Designing a minibinder for an acyl-CoA thioesterase

The target is an acyl-CoA thioesterase from Eubacteriales, with this sequence: METINERDMAFSRIESSVRMQPVHGNPQGTVHGGELIKFMEDTAGIAAMKHAGGNVVAARVDELVFHKPINIGSIVTFIAQVAYAGSTSMQVILTVVVHDLNNFEKSETALTAFFTMVHLDNNGRPKKIPTLKFNTDIESELYALGEKKYNENKNKPNTY

The binder's starting sequence, and the first template, is: MKRKGFSFQMFKDGDKVFMFITKNELKRILELADDEDEELKKLLEKYISEMSEDNEPVTVALKEKFADKIEKIVS

Predicted starting complex, target first:
Amino acid sequence: METINERDMAFSRIESSVRMQPVHGNPQGTVHGGELIKFMEDTAGIAAMKHAGGNVVAARVDELVFHKPINIGSIVTFIAQVAYAGSTSMQVILTVVVHDLNNFEKSETALTAFFTMVHLDNNGRPKKIPTLKFNTDIESELYALGEKKYNENKNKPNTY
Amino acid sequence: MKRKGFSFQMFKDGDKVFMFITKNELKRILELADDEDEELKKLLEKYISEMSEDNEPVTVALKEKFADKIEKIVS
Repeated sequence: METINERDMAFSRIESSVRMQPVHGNPQGTVHGGELIKFMEDTAGIAAMKHAGGNVVAARVDELVFHKPINIGSIVTFIAQVAYAGSTSMQVILTVVVHDLNNFEKSETALTAFFTMVHLDNNGRPKKIPTLKFNTDIESELYALGEKKYNENKNKPNTY
Repeated sequence: MKRKGFSFQMFKDGDKVFMFITKNELKRILELADDEDEELKKLLEKYISEMSEDNEPVTVALKEKFADKIEKIVS
């Protein structure tokens, strides 16, 4: 079987919807930020696995700013897509939206963040990933944003 | 804070801004855009033409100058 050398940006797009349950929250009826981060990382990981064709780990996540609380009982959708691919790592853009319970198509973006994901071989070592193909101006601008994010993170002093 | 009919938020990252937005929302922004702002209108028309579904949002990244104009339109 030949190795996949290239994948379309659209291929990695993944969407996961969750109805927030009491177990996800506190007695005041809002969802714990830690639960949201867990869903976000899981969804971003799946997008990265689709692009890479195998196992990935989260190496970095952007600083997260939660603009407003999410209520228990809300329907929340997590959308992830690989925006940039380096040699073994990916910048995954993750968006969290909260749906109107009376009109599902009405939604409000609660949070967007970049995750850095790294593809691993069976020995836990970084492994080469397919290059990222994009065909539209929308995709080109998203790639440029992901590339900028990758370069900024590479140049930062790192305590990891 | 946004006009009725807009549910997206903008997130700034350096000189770029991104948002999760539908084709219908972009069309609405195009309708409200200053008729003489040809640069913004051309960008919006291009992005609209690249989207196939009216209500399936996609992640869009924009240069800050366009995002600032859109923010004023939807405020």

All structures and binding changes here are computed predictions, not laboratory measurements.

Is a candidate with asparagine in place of Gln9 and arginine in place of Glu50 a gain, a loss or neutral for binding? A predicted loss. In the template, the binder's loop residue Gln9 rests on target Thr109. Glu50, in the binder's second helix, lies against target Thr136, Asp137 and Ile138 and hydrogen-bonds to the backbone of the last two. The candidate cannot be placed reliably on the target, and neither mutation can be blamed alone.

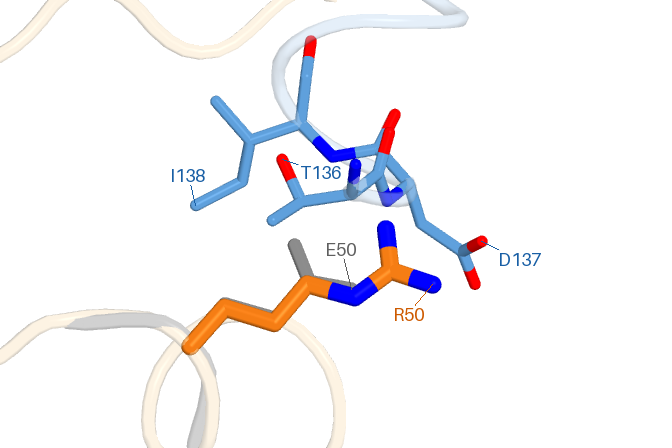
Arginine (orange) in place of Glu50 (gray), laid onto the template's pose, with target Thr136, Asp137 and Ile138 (blue). Throughout, dashed lines are the polar contacts of just the one model drawn; the text follows the consensus of the predictions, so the two can differ.

With aspartate in place of Glu50, would the binder lose grip? Yes, its modelled grip loosens, and its position becomes uncertain. Target Asp137 and Ile138 begin a helix, where exposed backbone NH groups welcome a carboxylate. Aspartate keeps the charge but is one carbon shorter, so it may fit there less well.

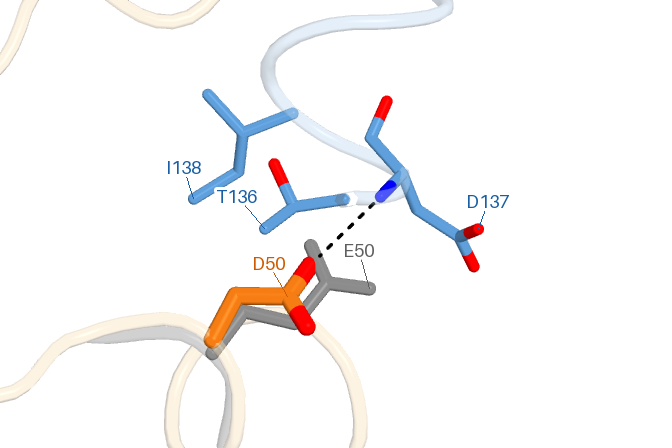
Aspartate in place of Glu50, with target Thr136, Asp137 and Ile138.

Does histidine in place of Thr59 compromise recognition of the target? No, predicted recognition improves greatly. On the binder's third strand, threonine touches only target Ile93. Histidine keeps that contact, reaches target Thr95 and Leu142, and hydrogen-bonds to Thr95, although binder Gln9 leaves target Thr109. A larger ring with polar nitrogens seems to suit this partly greasy, partly polar patch. This candidate becomes the template.

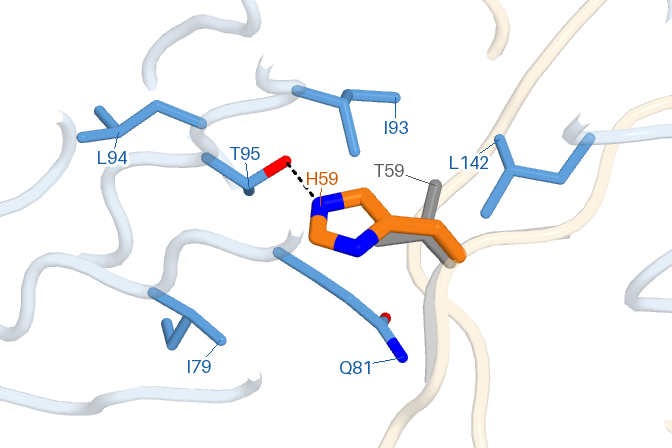
Histidine in place of Thr59, with target residues including Ile93, Thr95 and Leu142.

What's the verdict on glutamine in place of Lys46? Neutral: computed binding is about the same, and the template stays. Either side chain leans from the binder's second helix onto target Asp137, suggesting that the positive charge is dispensable. Elsewhere, binder Phe20 gains contact with target Arg13, while salt bridges from binder Asp13 to target Lys148 and binder Glu56 to target Arg13 disappear.

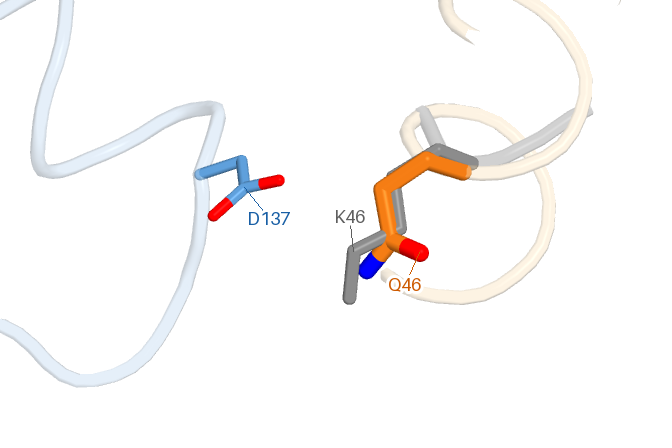
Glutamine in place of Lys46, with target Asp137.

On the template carrying His59, does aspartate in place of Glu50 rate as positive, negative or null for affinity? Negative, the prediction says. Aspartate holds both backbone hydrogen bonds but no longer nestles against target Asp137, and binder Gln9 regains target Thr109. Glutamate's extra length apparently offers something beyond the bonds themselves.

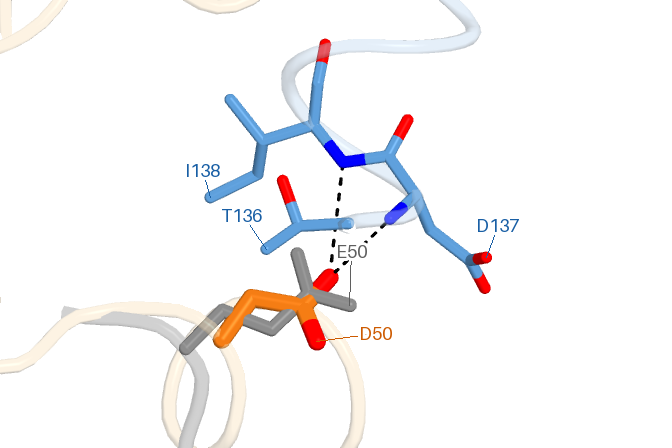
Aspartate in place of Glu50, beside target Thr136, Asp137 and Ile138.

Might glutamate in place of Phe20 make this a weaker binder? Yes, a far weaker one in the model. Phenylanine's place on the second strand lets its ring cover target Ile79, Thr95 and Val97. Glutamate forms a salt bridge with target Arg13 but gives up Val97, and binder Asp13 loses its bridge to target Lys148. The new ion pair probably cannot repay the cost of putting a charge on a mostly hydrophobic surface.

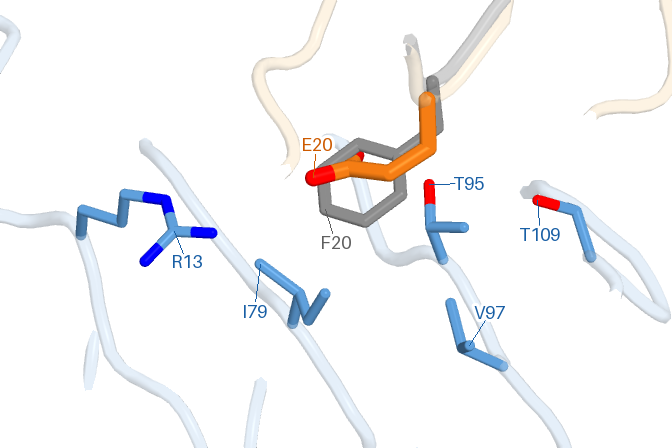
Glutamate in place of Phe20, with target Arg13, Ile79, Thr95 and Val97.

Would you call asparagine in place of Glu50, with lysine in place of Glu56, a gain, a loss or neutral? A loss in predicted binding. Like aspartate, asparagine keeps the backbone bonds but loses the packing against target Asp137. At binder loop position 56, a salt bridge to target Arg13 gives way to two neighbouring positive charges, and binder Lys16 also slips off target Leu145. Either mutation could be responsible.

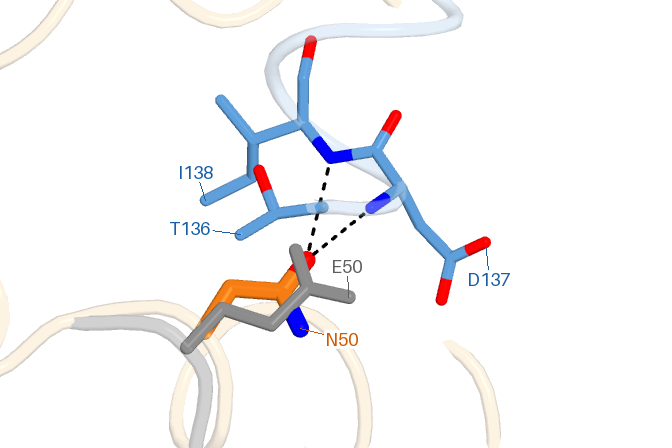
Asparagine in place of Glu50, with target Thr136, Asp137 and Ile138.

Would serine in place of Asp13 loosen the binder's hold? No, the expected hold is about the same, and the mutation is not kept. On the first strand, aspartate touches target Leu145 and pairs with target Lys148 and Lys149, but sits near the target's negative Glu152. Serine simply hydrogen-bonds to Lys149. Lost attraction and relieved repulsion may roughly cancel.

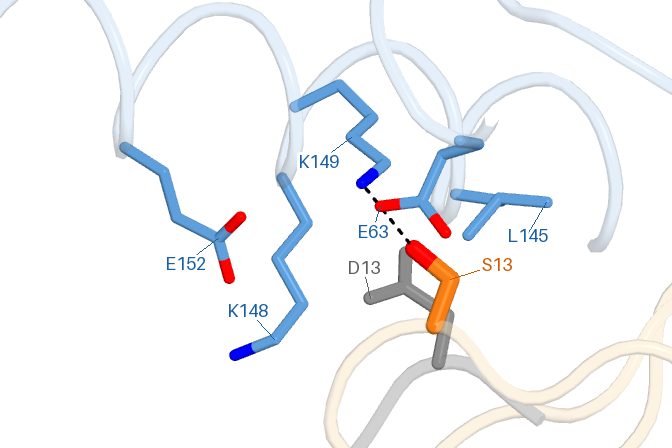
Serine in place of Asp13, with target Leu145, Lys148, Lys149 and Glu152.

Do alanine in place of Ser7 and arginine in place of Glu50 compromise recognition? Yes, predicted recognition suffers badly, and no dependable binding arrangement emerges. Alanine lacks the hydroxyl with which the binder's loop serine bonds to the backbone of target Ser107, and arginine cannot accept hydrogen bonds as glutamate does. This pair does not separate the two effects.

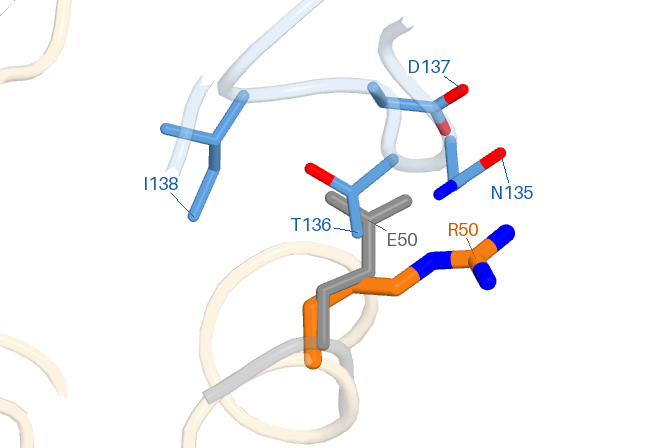
Arginine in place of Glu50, with target Asn135, Thr136, Asp137 and Ile138.

What's the verdict on tyrosine in place of Phe8 together with arginine in place of Ala61? Neutral for modelled binding, so the template stands. Binder loop position 8 makes no lasting target contact either way. On the third strand, alanine touches target Glu141 and Leu145, whereas arginine forms a salt bridge with Glu141 and leaves Leu145. Among other shifts, binder Lys46 pairs with target Asp137, and binder Phe11 trades target Thr109 and Leu111 for Leu145. The gains and losses may balance.

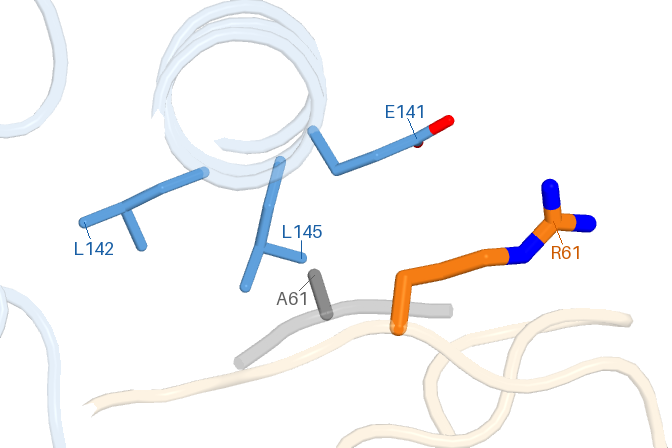
Arginine in place of Ala61, with target Glu141, Leu142 and Leu145.

Is glutamine in place of Ser7 positive, negative or null for affinity? Null, by the prediction, and it is not carried forward. The hydrogen bond to the backbone of target Ser107 is exchanged for contact with target Lys106, so that bond appears replaceable.

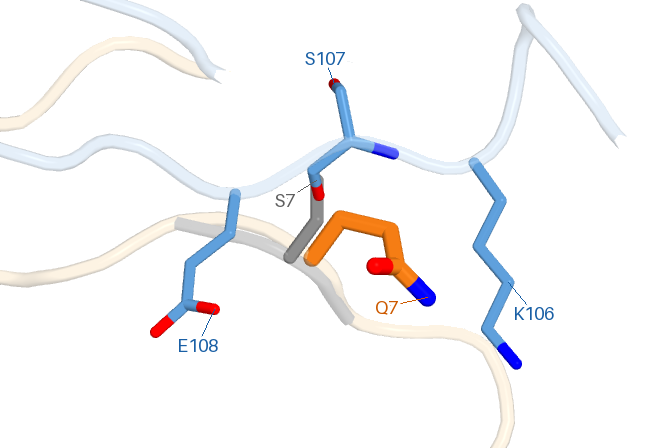
Glutamine in place of Ser7, with target Lys106, Ser107 and Glu108.

Could leucine in place of Phe11 and valine in place of Pro57 weaken the binder? Yes, computed binding is far weaker, with no trustworthy placement. The template's Phe11 spreads from the first strand over target Thr109, Leu111 and Thr112, and its Pro57 makes a backbone hydrogen bond to target Arg13. A smaller side chain at 11, a less rigid loop at 57, or both could account for the drop.

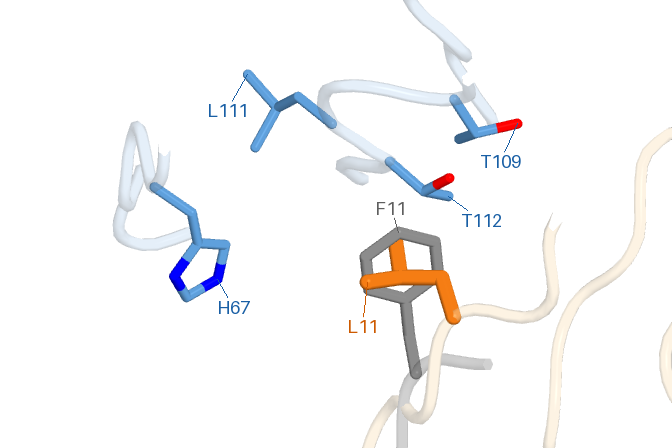
Leucine in place of Phe11, with target Thr109, Leu111 and Thr112.

Does arginine in place of Glu50, on its own, compromise recognition? Yes, severely, according to the model, which again cannot seat the binder with confidence. This mutation is thus enough for a large loss without any change at Ser7. Although target Asp137 is negative, glutamate's fit against the start of the helix seems to matter more than charge pairing.

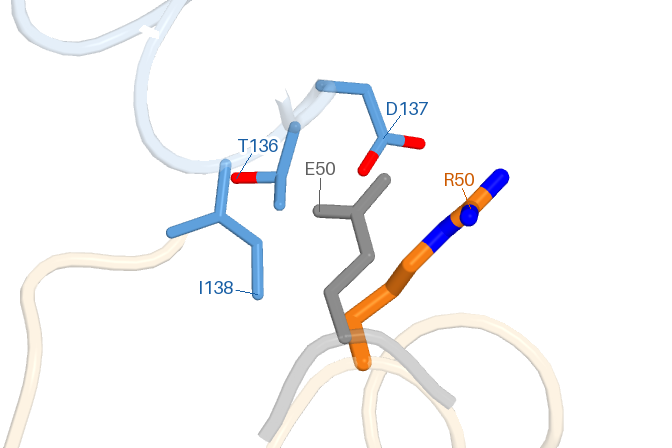
Arginine in place of Glu50, beside target Thr136, Asp137 and Ile138.

What's the verdict on leucine in place of Phe18? Favourable: predicted binding improves, and this candidate becomes the template. From the second strand, both residues touch target Ile93, Thr112 and Leu145, and binder Asp13 even loses its salt bridge to target Lys148. The contacts do not explain the gain, though leucine's shape may fit more comfortably.

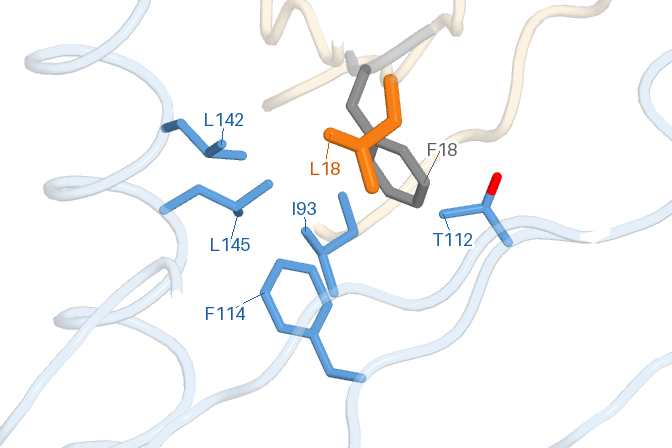
Leucine in place of Phe18, with target Ile93, Thr112, Phe114 and Leu145.

How would you rate isoleucine in place of Ser7 with lysine in place of Ala61? Strongly negative for expected affinity, with no reliable bound arrangement. In this template, Ser7 only grazes target Ser107, Glu108 and Thr109, while binder Ala61 rests on target Glu141. Both positions tolerate larger residues in earlier candidates, so size alone is a poor explanation and the cause stays open.

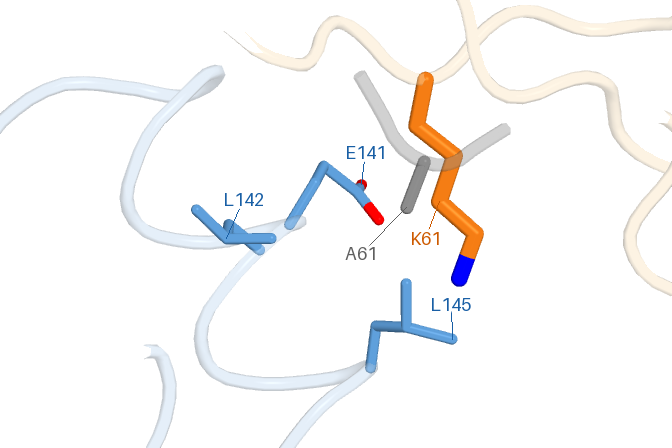
Lysine in place of Ala61, with target Glu141, Leu142 and Leu145.

With lysine in place of Leu18 and histidine in place of Tyr47, would the binder lose grip? Yes, its predicted grip loosens greatly. Leucine lies on target Ile93, Thr112 and Leu145, and tyrosine, in the second helix, on target Asp137 and Ile138. Neither replacement keeps a stable contact, and binder Lys16 and Ala61 both lose target Glu141. A charge facing hydrophobic residues is a plausible cause, but losing tyrosine may also matter.

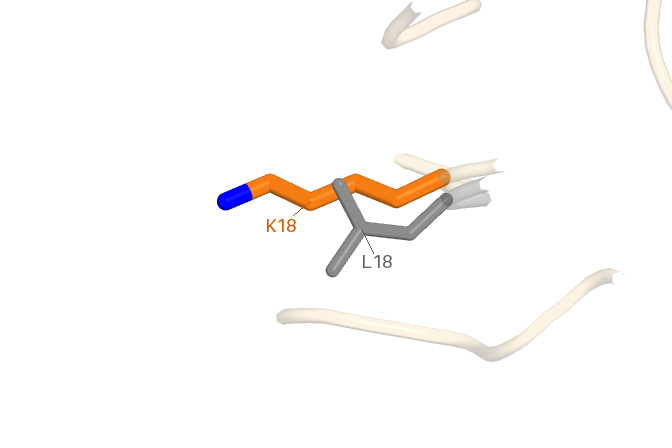
Lysine in place of Leu18, with the template laid onto the candidate's pose and no target residue near enough to draw.

Might serine in place of Asp13 and histidine in place of Lys16 make a weaker binder? Not weaker; predicted to be stronger, in fact, and both are kept. Serine still touches target Leu145, hydrogen-bonds to target Lys149 instead of forming a salt bridge, and removes a negative charge near target Asp62. On the second strand, histidine exchanges lysine's salt bridge with target Glu141 for a hydrogen bond and close packing, while retaining Leu145. Binder Asp15, Leu18 and His59 also gain contact with target Lys148, Phe114 and Ile79, respectively. Serine alone is neutral on an earlier template, so the benefit may depend on histidine or on the combination.

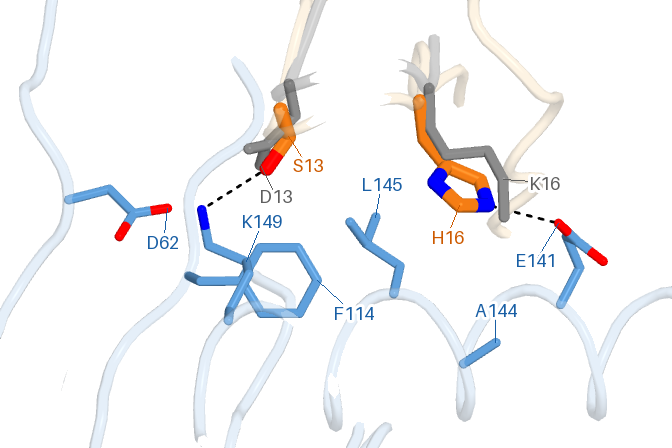
Serine in place of Asp13 and histidine in place of Lys16, with target Asp62, Glu141, Leu145 and Lys149.

The best design overall carries Ser13, His16, Leu18 and His59, and is predicted to bind far better than the start, with a confidently modelled interface. Its sequence is: MKRKGFSFQMFKSGDHVLMFITKNELKRILELADDEDEELKKLLEKYISEMSEDNEPVHVALKEKFADKIEKIVS

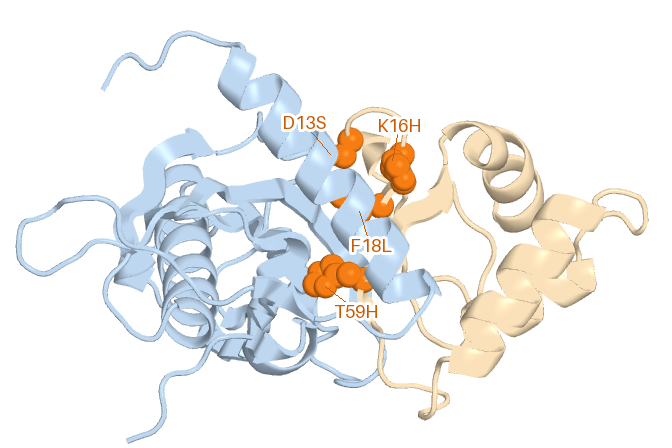
The final complex, with the target pale blue, the binder pale orange and the side chains that differ from the start as orange spheres.

For this target, the predictions favour uncharged side chains at the centre of the binder's sheet. Leu18 meets target Ile93, Phe114 and Leu145, binder Phe20 covers target Ile79 and Val97, and binder Phe11 lies along target Thr109 to Thr112. Histidine at binder position 59 combines packing with a hydrogen bond to target Thr95. Along the target's helix, they favour the binder's full-length Glu50 at the backbone of Asp137 and Ile138, with binder Tyr47 alongside, and the polar pair Ser13 and His16 facing target Lys149 and Glu141. Binder positions 7 and 46 each tolerate glutamine. The predictions argue against shortening Glu50 or reversing its charge, against putting glutamate on the hydrophobic patch under Phe20 and, less certainly, against a charge at position 18.